Shaping a helical minibinder against a probable molybdenum cofactor guanylyltransferase

The binder covers a patch of helices and loops formed mostly by the C-terminal part of its target, a probable molybdenum cofactor guanylyltransferase from Natranaerobius. A loop bearing aromatic and aliphatic side chains runs between two largely polar helices, and loop residues from earlier in the chain complete the surface.

Target sequence: MTDNVSAVILAGGASRRMGTDKSMLKLKGKKMIEIVIESISDIFDELVIVSNSPEKFDYKNNDFKVVSDKLTHLKRSSLRGIYTGLTEISNEYGFIFAGDMPFISPELIKAMISEMRKDKWDIIIPVISGHYEPLFAVYHKNCHYTMKQQLLHENFKITDSLKEFKVLELTDNYCVQYDEYLASFFNINTPEDLEQARKYLGKTE

Starting binder sequence: MSDEEFERKVEKSFSKHDKYYKKFRKRYRKVEKKLEKTKSKKEARKLKKKLKSLFDKYYKEAQKFLRKLLKIYAKR

Folding the sequences together gives this model.
Amino acid sequence: MTDNVSAVILAGGASRRMGTDKSMLKLKGKKMIEIVIESISDIFDELVIVSNSPEKFDYKNNDFKVVSDKLTHLKRSSLRGIYTGLTEISNEYGFIFAGDMPFISPELIKAMISEMRKDKWDIIIPVISGHYEPLFAVYHKNCHYTMKQQLLHENFKITDSLKEFKVLELTDNYCVQYDEYLASFFNINTPEDLEQARKYLGKTE
Amino acid sequence: MSDEEFERKVEKSFSKHDKYYKKFRKRYRKVEKKLEKTKSKKEARKLKKKLKSLFDKYYKEAQKFLRKLLKIYAKR
């Protein structure tokens, strides 16, 4: 089911409210990025982590690949991270994940991937409460060509590139059927949210 | 390691939200059926706005539920 889709996790985005890279903050002795990896490792054969600080990944196995952002002379953006990840995957498609979303639903992931098999989409992306979720979405590898040109023209808004592609927009009604709690879209945005998440994960093991 | 009150609060929170989810699904489906039957562009726009309103309210409640659940776990 997932044999032509690679996972890409975008790590290393600093939060202005936290002042640090949220993906590296620990929840009960595990970095948030490690929790995301564990949530999806059984679904995907290939996992690429995009990070500006690959040396901070203290790991000794070869279960995943860590790459540095490309186009680093340009302003940091999620679009730059997506571009980088899509150039580094071996499979036809990449499923993009943020490194700070530890409550990802495997059922929703599988449902989204199954839509790829119904038609040749460039992008499969949720629209939740009127907002695109570009860091929980499936992209054809070839999207990177258009994304590179957009970046070189200093347009860093992911949603502007959607006009160039064959896009399946998944409705909020679609998504809620596979993720009743909408937990895949729960944002950890403040130190308080992070502290609550730490306590939650520490008690549900 | 579980406190009986802790487990009761967690189960009560899930049960309450599951009831709310079922009510949301019923209301949403009813409006959705009306949208499928309407021929008026004006009525269709009103029904689509209603669907968005129902979902936005549910989404807000789902976020509240997740935060409440985290608080219960944090206070254990």

Every structure here is a computed model, and every statement about binding rests on prediction rather than measurement.

The binder has 76 residues and meets the target with two helices. At the start, helix 1 lies along target Asn173, Val176, Gln177, Glu180 and Tyr181. Helix 2 runs from target Ile128 and Ser129, across the loop containing Tyr181, Leu182 and Phe186, to the helix carrying Tyr200 and Lys203. Each variant is made from the working design, meaning the best design so far, and is compared with it.

1. Phe65Asn, in helix 2, is predicted to improve binding. The binder's phenylalanine rests against target Tyr181, whereas the smaller, polar asparagine only grazes it. Binder Ala62 and Leu66 now meet that tyrosine, and binder His17 gains a hydrogen bond to the backbone of target Glu180, although some packing on target Val176, Leu182 and Lys199 is lost. Removing a bulky ring may let Tyr181 settle closer to the helix. Asn65 enters the working design.

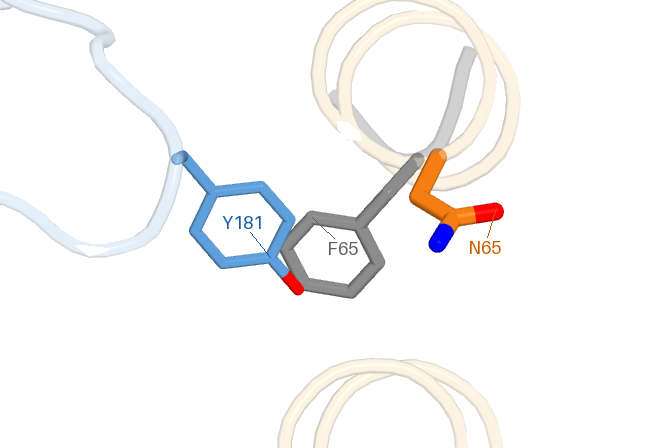
Phe65Asn is shown beside target Tyr181, with the old side chain in gray, the new one in orange and the target in blue. These views use one predicted model apiece and draw its polar contacts as dashes; the text goes by what most predictions agree on, which may be fewer bonds.

2. Arg76Tyr, at the binder's C-terminus, is predicted to be neutral. The arginine lies against target Lys203, which provides contact but brings two positive charges together. Tyrosine removes the repulsion and finds no lasting partner on the target. The two effects may cancel, or this terminal loop position may simply matter little. Arg76 stays.

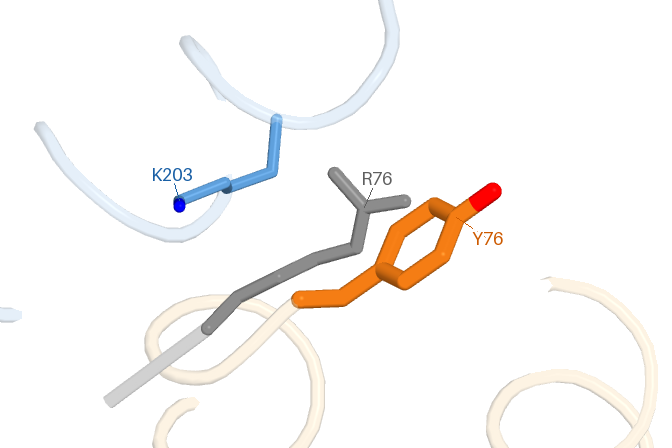
Arg76Tyr is shown with target Lys203.

3. With Gln63His, in helix 2, the modelled interface improves. The glutamine has no consistent contact with the target, while histidine hydrogen-bonds to the backbone of target Leu182 and lies against Phe186. Binder Tyr58 also regains its contact with target Leu182. An imidazole offers both a flat face and polar nitrogens, which plausibly suits a site where an exposed backbone group adjoins an aromatic ring. His63 is carried forward.

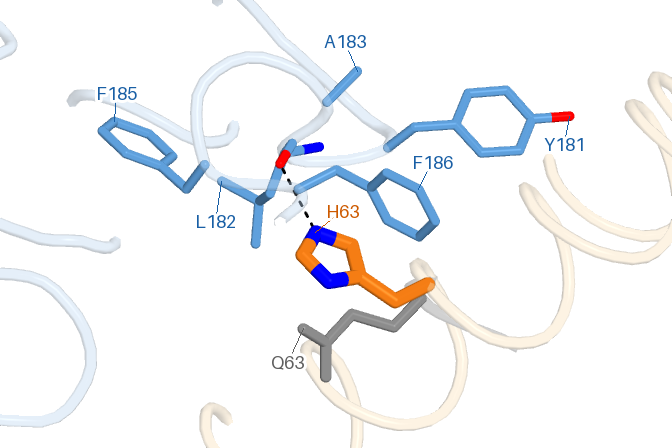
Gln63His is shown among target Tyr181, Leu182, Ala183, Phe185 and Phe186.

4. Ala62Gly, in helix 2, makes the design far less likely to bind, by the model. The alanine's methyl group sits against target Tyr181, and glycine leaves almost nothing of that contact. Binder Y59's neighbourhood also shifts, as that tyrosine loses contact with target Ser129. Glycine both leaves a gap and favors a helix less than alanine does, and either effect could contribute to so large a penalty. The working design keeps Ala62.

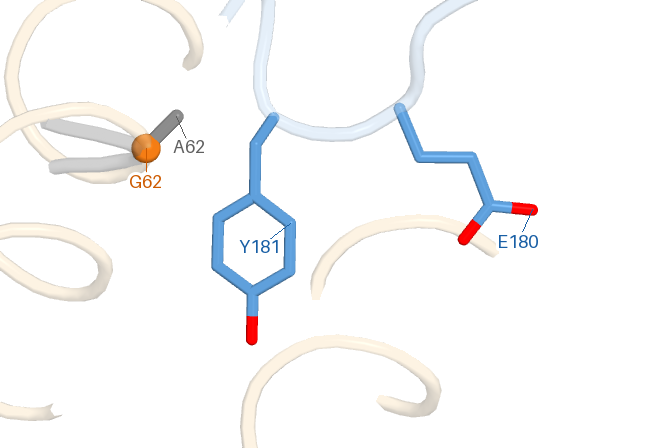
Ala62Gly is shown next to target Glu180 and Tyr181.

5. Phe24Leu, in helix 1, is predicted to be strongly deleterious. In the working design the phenylalanine contacts target Val176. With leucine, the model cannot place the binder reliably, so there are no new contacts to interpret. Hydrophobic character alone appears insufficient here. The ring's size or shape may help hold the binder in its docking arrangement, but its modest target contact does not explain the size of the loss. Phe24 is retained.

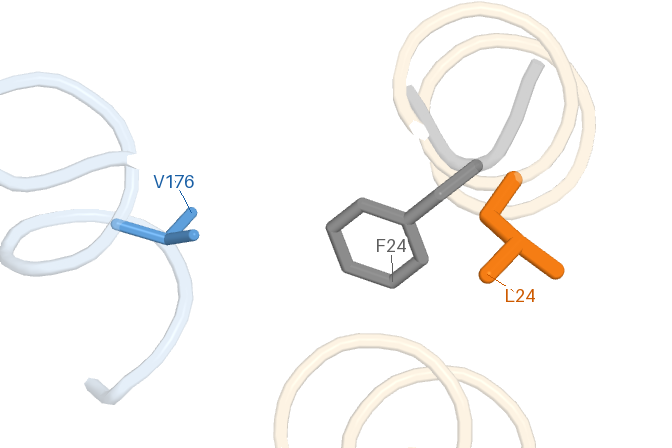
Phe24Leu is shown near target Val176, with the variant superimposed on the earlier design's pose.

6. The modelled interface deteriorates sharply with Phe55Tyr, in helix 2. The phenylalanine touches target Ile128, Ser129, Asp172 and Leu182, and the tyrosine keeps only Asp172 and Leu182. Elsewhere, binder His17 gains contact with target Glu180. Since the edit adds just a hydroxyl, one reading is that the site accommodates a longer, polar-tipped ring poorly, and that the lost contacts are a symptom of this misfit. The edit is dropped.

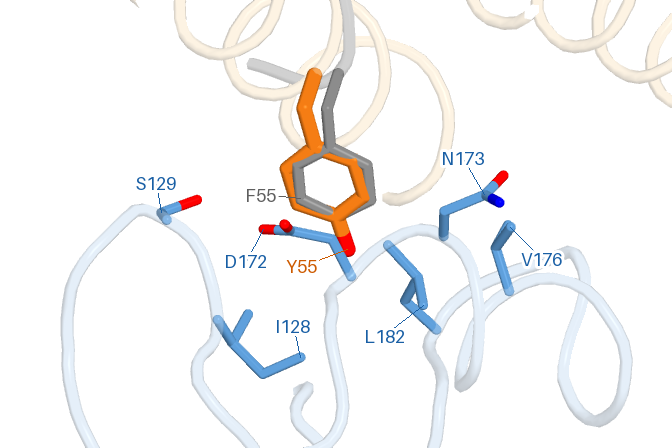
Phe55Tyr is shown among target Ile128, Ser129, Asp172, Asn173, Val176 and Leu182.

7. Phe14Arg, in helix 1, is predicted to be beneficial. The phenylalanine leans on target Tyr181, whereas arginine only brushes Tyr181 and Tyr200. The gains appear at other positions: binder His17 packs against target Glu180, and binder His63 against target Leu182. As at position 65, taking a large ring away from Tyr181 may allow neighbouring residues to seat better, since arginine itself makes no firm contact that would explain the gain. Arg14 joins the working design.

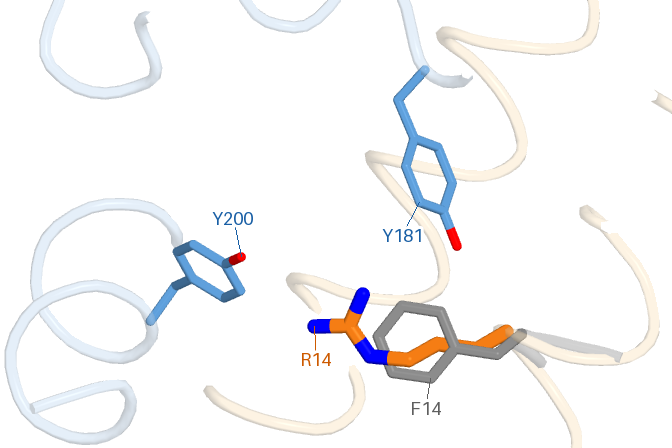
Phe14Arg is shown with target Tyr181 and Tyr200.

8. Phe24Tyr, in helix 1, leaves predicted binding about the same. The phenylalanine's packing against target Val176 gives way to glancing contact with Asn173 and Val176, and binder Tyr59 picks up target Phe185. Set beside the leucine variant, this suggests that an aromatic ring at position 24 matters more than close contact with Val176. The working design continues with phenylalanine.

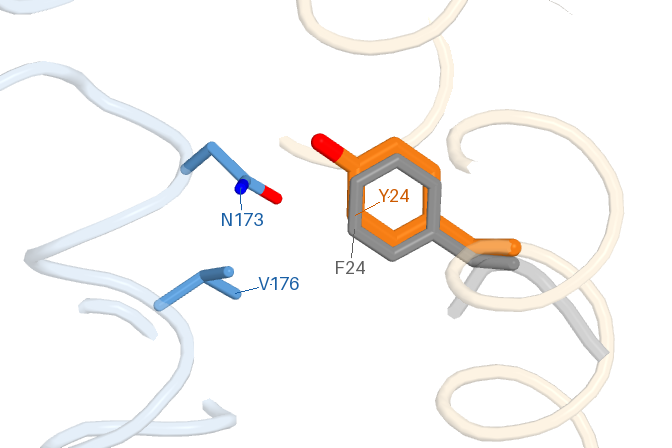
Phe24Tyr is shown beside target Asn173 and Val176.

9. With His17Gln, in helix 1, the design is about as likely to bind as before, by the model. The histidine hydrogen-bonds to the backbone of target Glu180 and lies against Glu180 and Tyr181, while glutamine keeps only the Tyr181 contact. Binder Tyr58 also loses target Leu182. In exchange, binder His63 gains a hydrogen bond to the backbone of target Tyr181, and binder Ala74 reaches target Gln196. These shifts may offset one another. His17 remains.

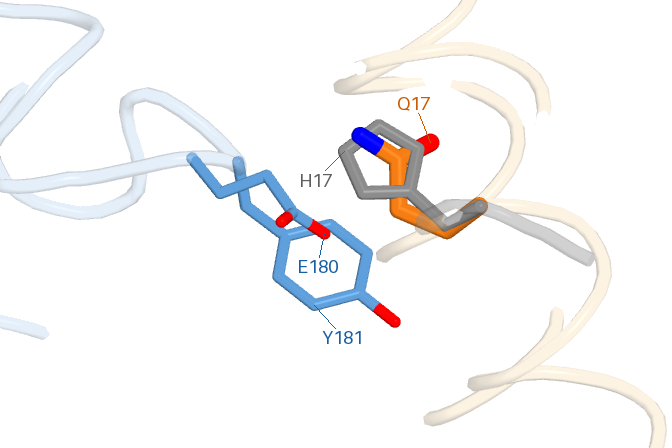
His17Gln is shown with target Glu180 and Tyr181.

10. Tyr73His, near the end of helix 2, has no clear effect on predicted binding. The tyrosine spans target Lys199, Tyr200 and Lys203, and the smaller histidine reaches only Tyr200. The contacts with the flexible lysines therefore seem to contribute little, at least while a ring still meets Tyr200. Tyr73 is kept.

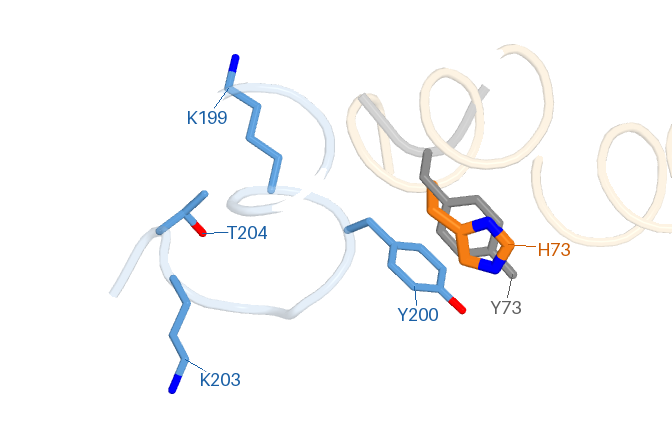
Tyr73His is shown alongside target Lys199, Tyr200, Lys203 and Thr204.

11. Phe55Gly + Leu66Phe, both in helix 2, make the design more likely to bind, by the model. Glycine gives up the ring's packing against target Ile128, Ser129, Asp172 and Leu182, retaining only a faint touch on Asp172. At position 66, phenylalanine keeps the leucine's contacts with target Tyr181, Ala183 and Phe186 and extends to Phe103. In helix 1, binder Phe24 and Arg25 gain packing against target Asn173, and Arg25 hydrogen-bonds to its backbone. Binder Leu70 loses target Gln196. Less bulk at 55 could let helix 1 approach, and more bulk at 66 could fill a hydrophobic patch, but this variant alone cannot separate the two. Both edits are carried forward.

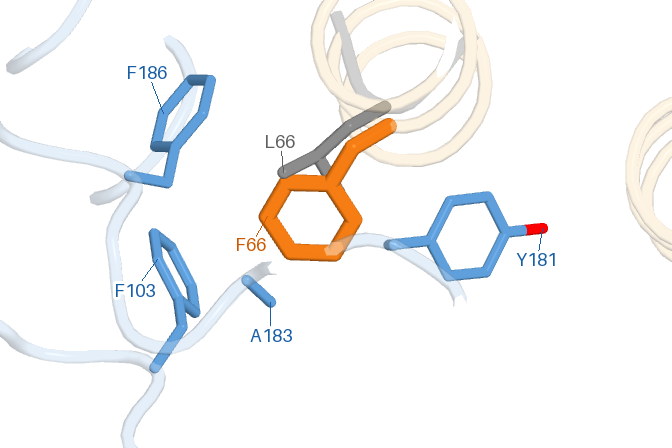
Leu66Phe is shown among target Phe103, Tyr181, Ala183 and Phe186.

12. Tyr21His, in helix 1, is predicted to be neutral. Both rings lie against target Val176 and Glu180, and histidine adds a hydrogen bond to the Val176 backbone. Binder Leu70 also recovers target Gln196. However, binder Arg25 loses its packing and backbone hydrogen bond with target Asn173, along with its hydrogen bond to Gln177. The new bond seems to come at a neighbour's expense. Tyr21 stays in place.

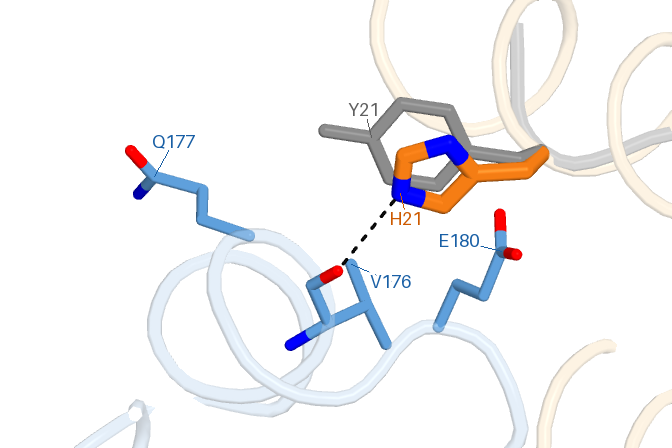
Tyr21His is shown near target Val176, Gln177 and Glu180.

13. Phe66Leu, which restores the original helix 2 residue, leaves the modelled interface about as good as before. Leucine loses target Phe103 but still covers Tyr181, Ala183 and Phe186. Because Gly55 is still present, this variant separates the edits of variant 11. The reach to Phe103 appears dispensable, which points to Phe55Gly as the likelier source of that gain. Crowding at position 55 would also fit the poor result with tyrosine there. The working design keeps Phe66.

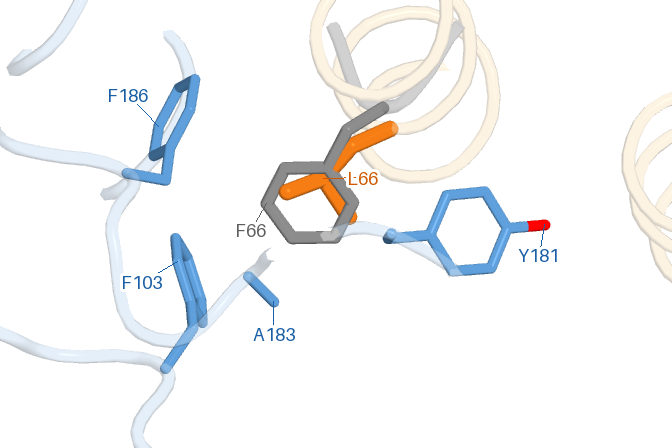
Phe66Leu is shown with target Phe103, Tyr181, Ala183 and Phe186.

14. Lys71Arg, in helix 2, is predicted neither to improve nor to impair binding. The lysine rests on target Gln196, which arginine scarcely reaches. The positive charge is conserved, and the weakened contact at the rim of the interface appears to carry little weight. Lys71 is retained.

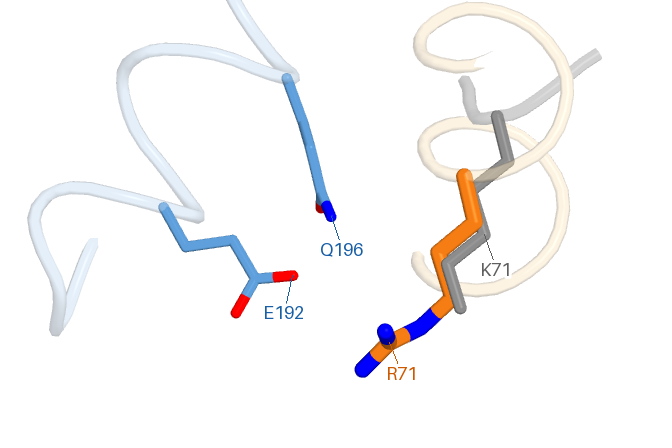
Lys71Arg is shown beside target Glu192 and Gln196.

15. Tyr21Asp, in helix 1, is predicted to impair binding. The tyrosine covers target Val176 and Glu180, whereas the short aspartate hardly meets Val176. Binder Arg25 loses its hydrogen bonds and packing with target Asn173 and instead touches Val176. A new salt bridge between binder Arg14 and target Glu180 does not make up the difference. Since histidine is tolerated here, the likely causes are the loss of a ring and the arrival of a negative charge near Glu180. The edit is not adopted.

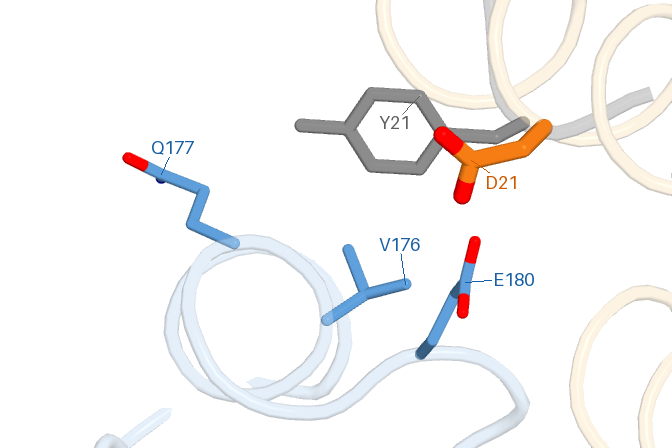
Tyr21Asp is shown with target Val176, Gln177 and Glu180.

The best design overall is variant 11, which carries Phe14Arg + Phe55Gly + Gln63His + Phe65Asn + Leu66Phe relative to the start. By the model it is far more likely to bind than the starting design, and its interface is predicted with confidence.

Final binder sequence: MSDEEFERKVEKSRSKHDKYYKKFRKRYRKVEKKLEKTKSKKEARKLKKKLKSLGDKYYKEAHKNFRKLLKIYAKR

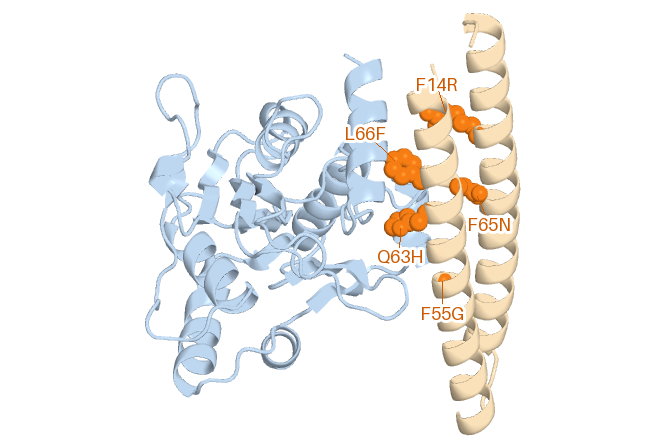
The whole final complex is shown with the target in pale blue, the binder in pale orange and the side chains that differ from the start as orange spheres.

The predictions favor a binder that fits closely around the target loop from Glu180 to Phe186. On binder helix 2, this means alanine at 62 against target Tyr181, histidine at 63 to pair with the Leu182 backbone and meet Phe186, and a hydrophobic side chain at 66, where leucine and phenylalanine serve about equally. On helix 1, they favor rings facing target Val176: tyrosine or histidine at 21, and phenylalanine or tyrosine at 24. Binder Tyr58, Tyr59 and Leu70 add packing, while Arg25, Asp56 and Arg67 make polar links to target Asn173, Ser129 and Asp193 respectively, although no variant tests these positions. Binder positions 17, 71, 73 and 76 tolerate the substitutions tried.

The predictions also favor giving up some bulky rings, with arginine at 14, glycine at 55 and asparagine at 65 in place of phenylalanine, even though each touches the target less. The choices to avoid in the binder, by the model, are glycine at 62, leucine at 24, tyrosine at 55 and aspartate at 21.